User: A tryptophan lies in a short helix of my target, beside a tyrosine and near a strand with an exposed edge. The protein is a glycosyltransferase family 2 protein from Lactiplantibacillus, possibly just one domain, and I have a 65-residue minibinder design for that site.

Target: MPVVSMIMPAFNSEKTIQSSIDSVVNQSFRDLELIIVDDGSTDRTKEIINQNLQQDPRIKFIQVHQAGPGGAKNVGIDHAQGQYIGFIDSDDLLDVDFITAGVERLQAGADCVIYDYIRFNQQEEIHNTVGDTPFTAFPATWKKLYRSELWTGIRFPDE

Starting binder: MKRKYKKTFTLDVEDDDTGEEIEAEVEVEVIVDEDSGKIMISAKILSDDEKVARLVFKKLLKILQ

Co-folded model of the target and the binder:
């Protein structure tokens, strides 16, 4: 059983999905599965996913129809076998040590981890904001990793 | 050079069964790697009550989305 399940919802992502897949399979943390949930793509997205299945047995591919972004993530959660669950959009990239760093914090007792890259001009803003209200300072697009048991009985809204 | 910040925050959640407002604590740690510009934020729900922890997690998900 893998330690980490990364869930990638995908829809019409032929231009970006190869880079996103690469960023997961090339993580410094190796004991992972990548669950790609395609929500009815009509471009070359599914073809690209199938090509990657042949190259890495850690990749799993699930096809759904009109589930929506939340629904696709929920399908991924339902199939996740990892002790930890993460999410990555099919047009986004993970830093090479994202999963390693996140797992270290989760093993130290954290329930969830948010990890991203601060541009130089944002460092002072983040520093000040975290001191007061850390949950409102961070963009929704930042990458997240969670203990999988948190999702017991909890799913994204379908809408 | 890594800078670390840790703070415990209080937030209110509502008991679905009784409507009672419950005060819960979340411990947040921020690690900023000034050399690489990377930031990691971790949160730990400080409740042993599974029902309360679930309510807190739902509220955190709304914030993090």
């Amino acid at each position: 059983m893998p330690v980490v399940s990364m869930i990638m919802p995908a829809f019409n992502s032929e231009k970006t999905i190869q880079s996103s897949i690469d960023s997961v399979v090339n993580q410094s943390f190796r004991d992972l599965e990548l669950i790609i949930v395609d929500d009815g793509s009509t471009d070359r997205t599914k073809e690209i996913i199938n090509q990657n299945l042949q190259q890495d047995p850690r990749i799993k591919f699930i096809q759904v129809h009109q589930a929506g972004p939340g629904g696709a993530k929920n399908v991924g959660i339902d199939h996740a076998q990892g002790q930890y669950i993460g999410f990555i959009d099919s047009d986004d990239l993970l830093d090479v040590d994202f999963i390693t760093a996140g797992v270290e914090r989760l093993q130290a007792g954290a329930d969830c981890v948010i990890y991203d890259y601060i541009r130089f001009n944002q460092q002072e803003e983040i520093h000040n904001t975290v001191g007061d209200t850390p949950f409102t300072a961070f963009p929704a697009t930042w990458k997240k990793l969670y203990r999988s048991e948190l999702w017991t009985g909890i799913r994204f809204p379908d809408e | 050079m890594k800078r670390k910040y840790k703070k415990t925050f209080t937030l209110d959640v509502e008991d679905d069964d009784t409507g009672e407002e419950i005060e819960a604590e979340v411990e947040v740690e921020v690690i900023v790697d000034e050399d690489s510009g990377k930031i990691m934020i971790s949160a730990k729900i400080l409740s042993d009550d599974e029902k309360v922890a679930r309510l807190v997690f739902k509220k955190l998900l709304k914030i993090l989305q």

How do they fit together?

Advisor: All structures and binding outcomes here come from computation, not measurement. The tryptophan is the target's Trp151, and the binder's helix lies across it, Tyr146 and Ile154. The binder's third strand pairs with the target's backbone from Asp111 to Ile118. Residues I number up to 65 are the binder's, and all higher ones are the target's. Each mutant is compared with the parent, the best design so far.

User: What does I31M/V32E/R54Q do?

Advisor: Computed binding stays about level, so the parent remains. On the second strand, Met31 loses a faint touch with Arg105, and Glu32 gives up valine's contact with Ile118. In the helix, Gln54 stays against Ile154 and adds a hydrogen bond to the Thr152 backbone.

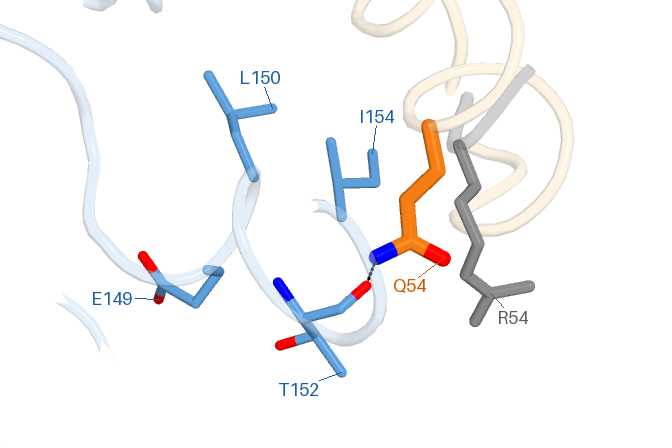
R54Q near target Thr152 and Ile154, with the old side chain gray, the new one orange and target residues blue. In every panel, a dashed line is a polar contact in that particular model; a bond that most other predictions lack is treated as absent in the text.

User: And E29Q/V30R/R54Q?

Advisor: It scores level with the parent and is not kept. The second strand's salt bridge from Glu29 to Arg105 becomes a hydrogen bond, Arg30 leaves Val130, and Gln54 behaves as before. Those strand contacts appear negotiable.

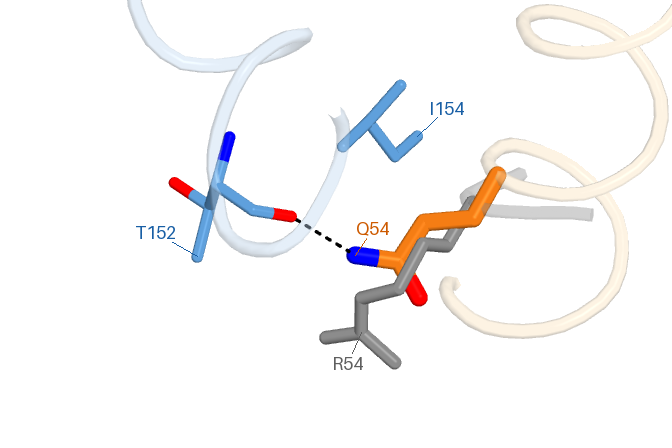
R54Q beside target Thr152 and Ile154.

User: How does R3Q/V30A/K44G fare?

Advisor: It ranks lower, and its placement on the target is uncertain. In the parent, first-strand Arg3 hydrogen-bonds to His127, Val30 meets Val130, and third-strand Lys44 rests against Gly109. A flexible glycine might loosen the pairing strand, but no reliable structure supports that guess.

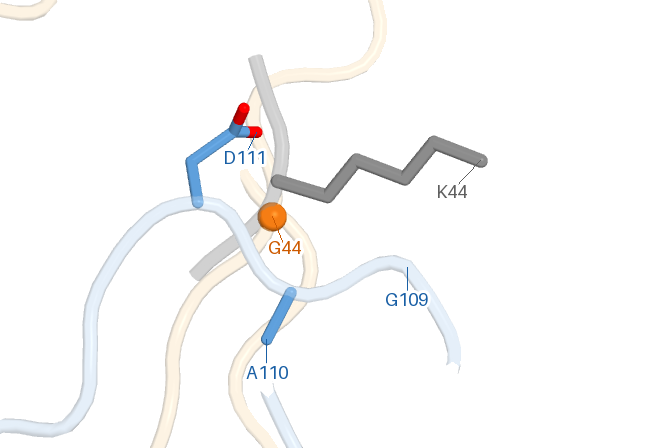
K44G near target Gly109, Ala110 and Asp111.

User: What about L60F/I63M in the helix?

Advisor: Expected affinity is essentially unchanged, and the parent stands. Both original residues touch Phe135. The larger Phe60 keeps that contact and reaches Cys112, while Met63 loses its hold.

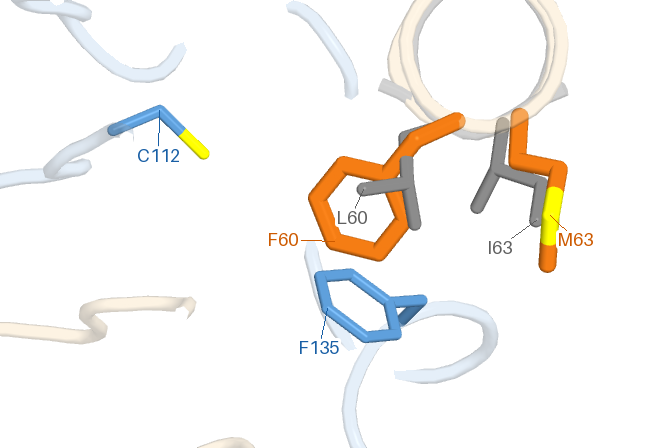
L60F/I63M with target Cys112 and Phe135.

User: Does I31T/R54K matter?

Advisor: The pair is computed to be neutral, so neither is carried forward. Threonine's hydroxyl lets position 31 hydrogen-bond to Arg105, which isoleucine only grazes, and Lys54 lies against Ile154 as arginine does. An added hydrogen bond need not improve a design.

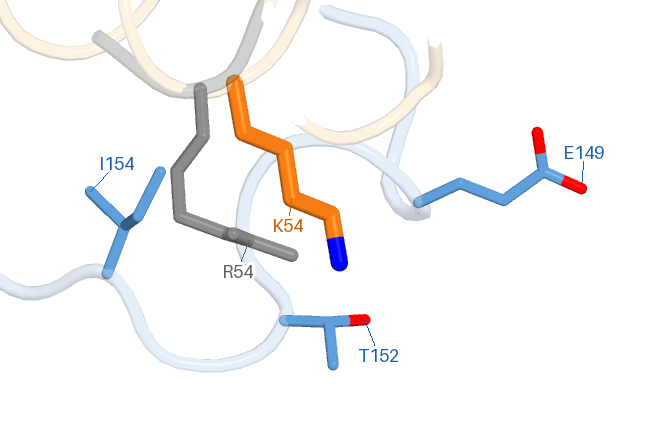
R54K near target Glu149, Thr152 and Ile154.

User: What happens with K7R/E29Y/I39F?

Advisor: Computed binding goes down. First-strand Arg7 trades a hydrogen bond to the Gly131 backbone for contact with Phe135, and Tyr29 leans on Arg105 without a salt bridge. Third-strand Phe39 retains isoleucine's contacts and presses on Asp116. Elsewhere, Phe9 and Val28 leave Pro134, and Leu60 leaves Phe135, so disturbed nonpolar packing may be the cost.

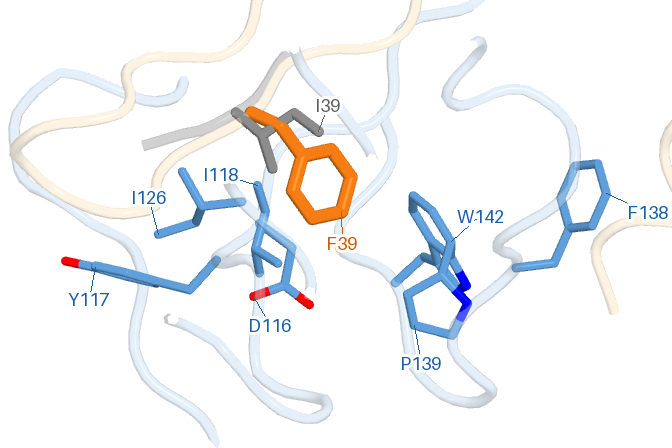
I39F among target Asp116, Ile118 and Trp142.

User: And K7R/A53R?

Advisor: This mutant is expected to enhance affinity and becomes the parent. Arg7 keeps lysine's bond to Gly131. In the helix, Ala53 has no steady contact, whereas Arg53 reaches Asp111 to form a salt bridge, despite the positive Arg147 nearby. That bridge is the likelier explanation, though the substitutions are not separated.

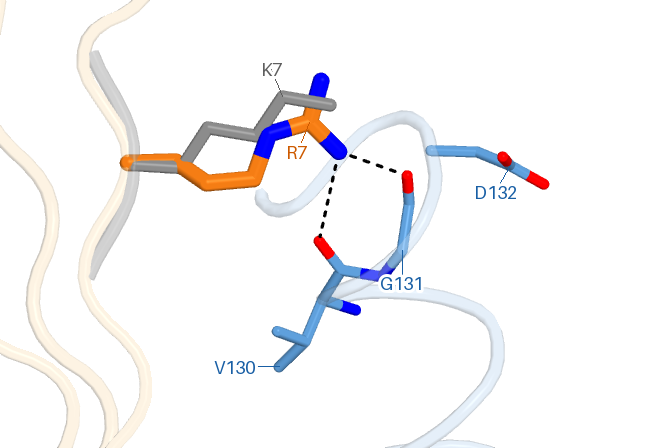
K7R beside target Val130, Gly131 and Asp132.

User: What comes of F9Y/K38L/R53Y?

Advisor: It ranks alongside the parent, which stays. First-strand Tyr9 keeps the Pro134 contact. Third-strand Leu38 still lies against Tyr115 and Tyr117 but forfeits lysine's salt bridges to Asp95 and Asp97. Tyr53 replaces its own bridge with hydrogen bonds to Asp111 and Arg147 and touches Leu150, suggesting that this position can work without a charge.

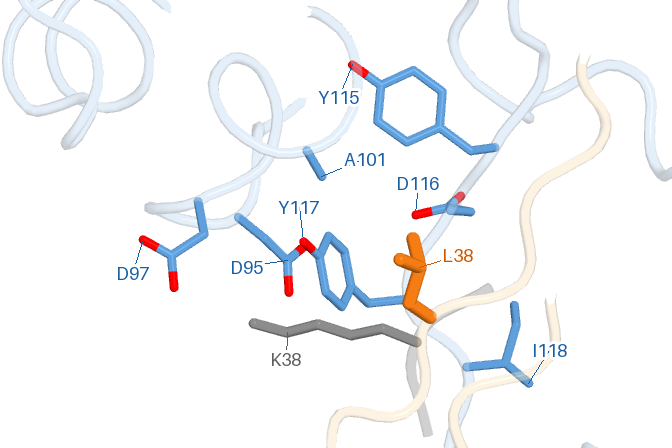
K38L near target Asp95, Asp97, Tyr115 and Tyr117.

User: How about F9V/F57K/Q65I?

Advisor: It scores far below the parent, with no dependable binding arrangement. In the parent, Phe9 touches Pro134, the terminal Gln65 touches Phe156, and the helix's Phe57 nestles among Tyr146, Leu150, Trp151 and Ile154. A charged lysine in that hydrophobic patch is a plausible cause, though the other substitutions may contribute.

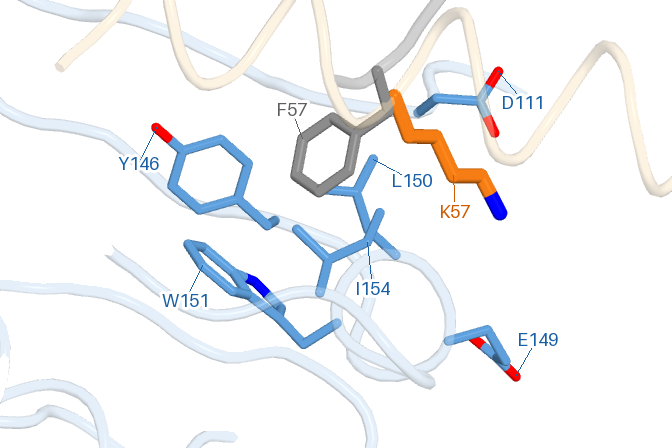
F57K with target Tyr146, Leu150, Trp151 and Ile154.

User: What does R54H/F57L give?

Advisor: Computed binding goes down sharply. Leu57 touches the same residues as phenylalanine, while His54 keeps Ile154 and adds Leu150, Thr152 and a hydrogen bond to the Glu149 backbone. Lys38 loses Asp97, and Gln65 loses Phe156. The contacts hardly explain so large a drop, but leucine may fill the patch less well than a flat ring.

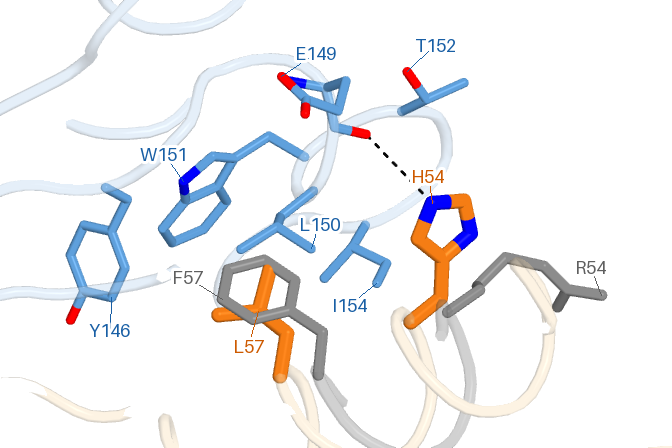
R54H/F57L near target Glu149, Leu150, Trp151 and Ile154.

User: And V28L/A43E/L61V?

Advisor: The combination is computed to be unfavorable. Second-strand Leu28 keeps Pro134 but loses Phe135. Third-strand Glu43 preserves the backbone pairing while bringing a charge against Cys112 and Phe135, probably a poor match. In the helix, the shorter Val61 keeps Trp151 but shifts from Tyr146 toward Ile154 and Phe156.

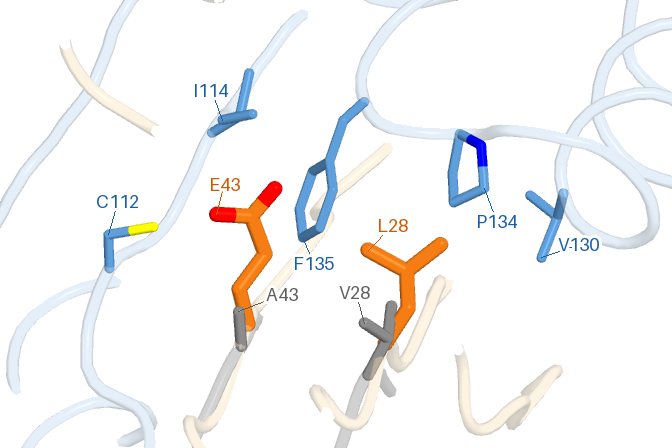
V28L/A43E near target Cys112, Pro134 and Phe135.

User: What is predicted for K58S/L61E?

Advisor: It is expected to reduce affinity. The helix's Ser58 only brushes Ile154, which lysine's long chain covers. Glu61 stays by Trp151 and swaps leucine's packing against Tyr146 for a hydrogen bond, which may not repay the cost of placing a charge among aromatic rings.

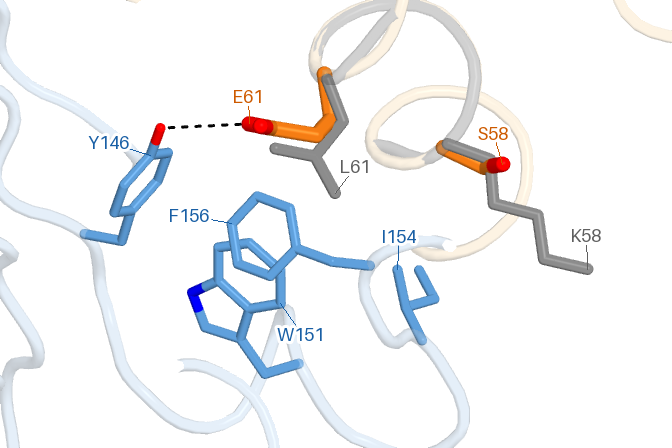
K58S/L61E with target Tyr146, Trp151 and Ile154.

User: Where does E29W/A43V/F57Y land?

Advisor: It ranks much lower. Trp29 loses the salt bridge and scarcely meets Arg105, while Val43 adds contact with Cys112 and Phe135. Tyr57 hydrogen-bonds to Asp111 and keeps Leu150 but abandons Tyr146, Trp151 and Ile154. Its hydroxyl may draw the ring out of the hydrophobic patch.

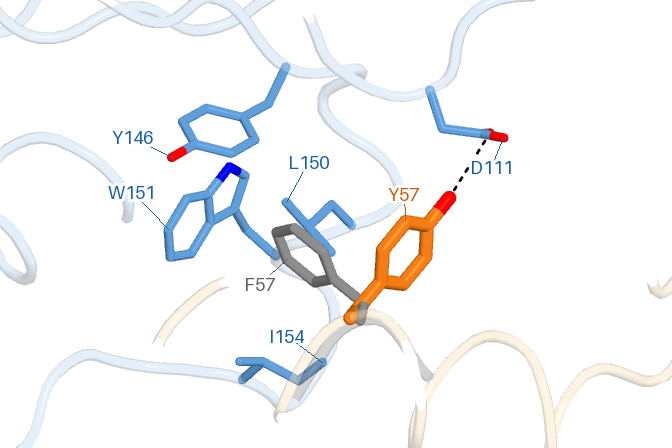
F57Y near target Asp111, Tyr146, Leu150 and Trp151.

User: What about M40I/S42A/A43L, all on the third strand?

Advisor: Computed binding goes up, making this the new parent. Ile40 keeps only Tyr115, dropping methionine's contacts with Ala101, Arg105 and Val113. Ala42, like serine, touches the target lightly. Leu43 retains the backbone bonds and reaches Cys112 and Phe135, and Ile41 gains Ile114. Better hydrophobic packing may help, but no substitution can be credited alone.

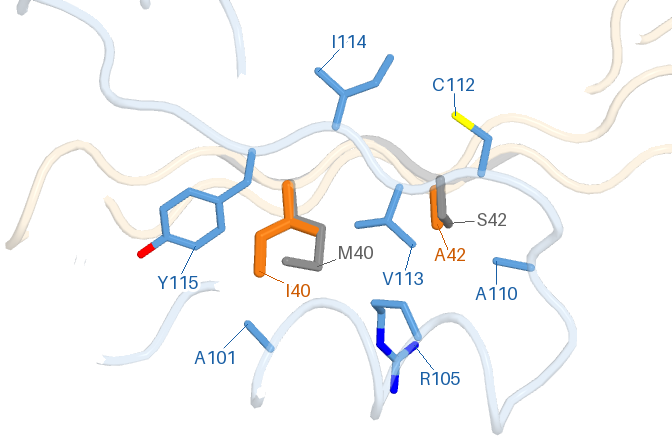
M40I/S42A beside target Arg105, Val113 and Tyr115.

User: How does K38R/I41K/Q65Y compare?

Advisor: It scores about the same and is set aside. Arg38 keeps Asp97 and Tyr117 but loses Asp95 and Tyr115. Third-strand Lys41 holds its backbone bond and Phe138, giving up side-chain contact with Ile114 and Trp142. Tyr65 meets Phe156 as glutamine does. The contacts don't show why these losses are tolerated.

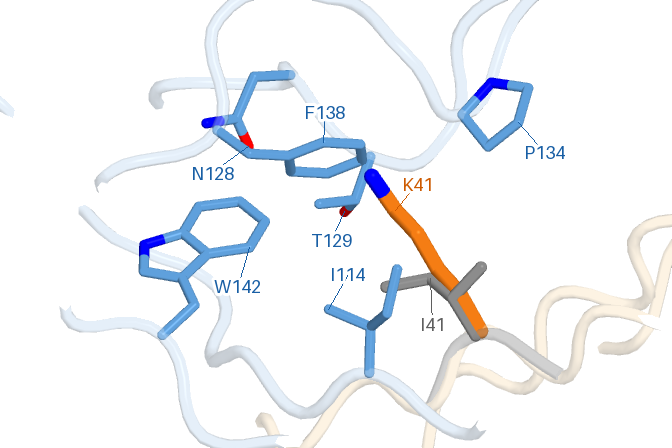
I41K among target Ile114, Phe138 and Trp142.

User: And V28T/I40E/L43I?

Advisor: Computed binding hardly moves, so the parent stays. Thr28 loses a slight touch with Phe135, and Ile43 keeps its backbone bonds but leaves Cys112 and Phe135. Glu40 gains a salt bridge to Arg105 and a hydrogen bond to Tyr115. Either that compensates, or leucine's packing at 43 matters little.

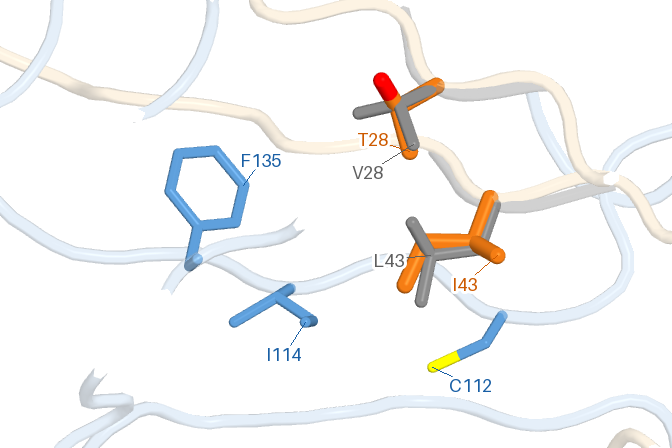
V28T/L43I near target Cys112, Ile114 and Phe135.

User: What does I45G/L61N do?

Advisor: It is computed to be strongly unfavorable. At the end of the third strand, Gly45 keeps the backbone bond to Asp111 but has no side chain to lay against it. The polar Asn61 retains Trp151 and loses Tyr146, and Arg53's salt bridge disappears. Both the strand and the helix may be less securely seated.

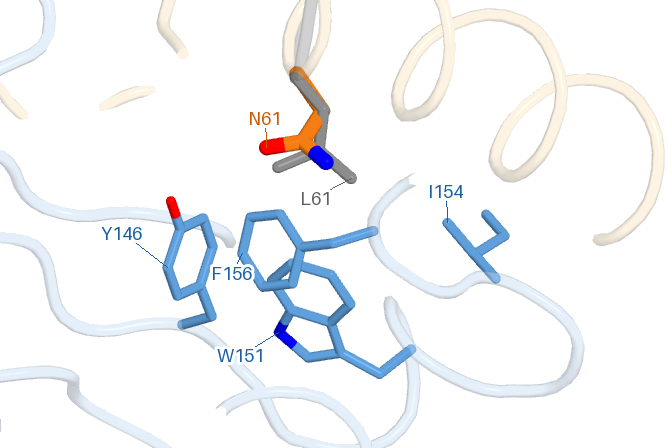
L61N with target Tyr146, Trp151, Ile154 and Phe156.

User: How about R3K/K44T?

Advisor: No real change in affinity is expected, and the parent is retained. Arg3 has no steady contact in this parent, and neither does Lys3. Thr44 only skims Gly109, where lysine rests, so these side chains seem to contribute little.

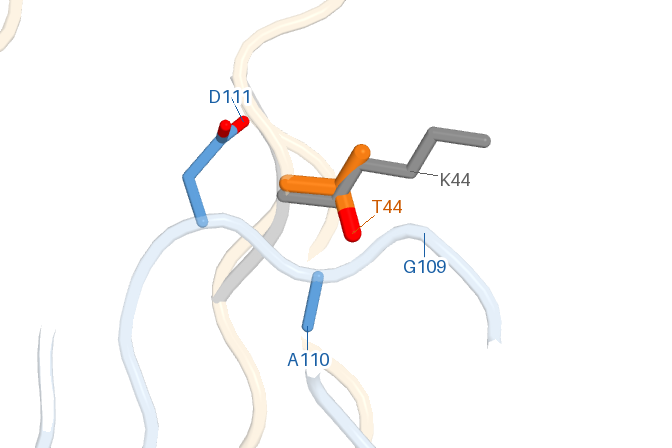
K44T beside target Gly109, Ala110 and Asp111.

User: And R53N/R54E/Q65D?

Advisor: This mutant scores below the parent. Asn53 loses the salt bridge to Asp111, Glu54 still touches Ile154, and Asp65 keeps Phe156 while gaining a salt bridge to Lys73. Losing the reach to Asp111 may be the cost, since both arginine and tyrosine provide it.

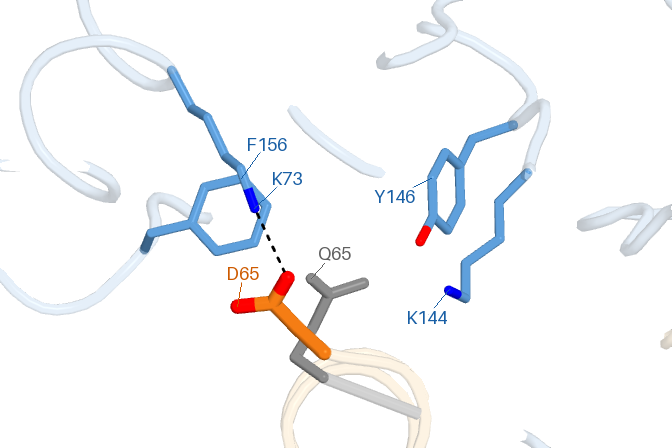
Q65D near target Lys73, Lys144 and Phe156.

User: Which design is best overall?

Advisor: The one carrying K7R/M40I/S42A/A43L/A53R. It ranks far higher than the start, and its interface is predicted with confidence.

Final binder: MKRKYKRTFTLDVEDDDTGEEIEAEVEVEVIVDEDSGKIIIALKILSDDEKVRRLVFKKLLKILQ

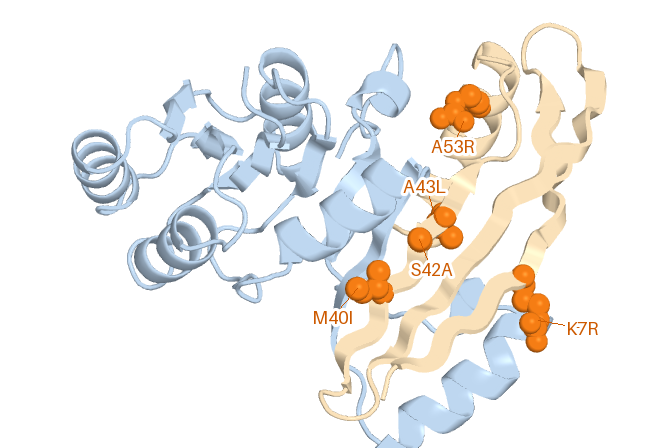
The final complex, with the target pale blue, the binder pale orange and side chains that differ from the start as orange spheres.

User: What does this target want from a binder?

Advisor: The predictions favor a strand paired with the target's edge through binder positions 39, 41, 43 and 45, plus a helix covering the hydrophobic patch around Trp151. In that helix they favor phenylalanine at 57 and leucine at 61. Every mutant changing either ranks lower, those at 57 by a wide margin, although each carries other substitutions too.

They also favor a long side chain at 53 that can bond to Asp111, such as arginine or tyrosine. The best design has leucine at 43, facing Cys112 and Phe135, though a mutant with isoleucine scores similarly. Positions 31, 38, 40 and 54 appear to allow some variety.

The changes to avoid, on these predictions, are glycine at 44 or 45 in the pairing strand, charged or polar groups at 57 and 61, and smaller hydrophobic residues at those two positions.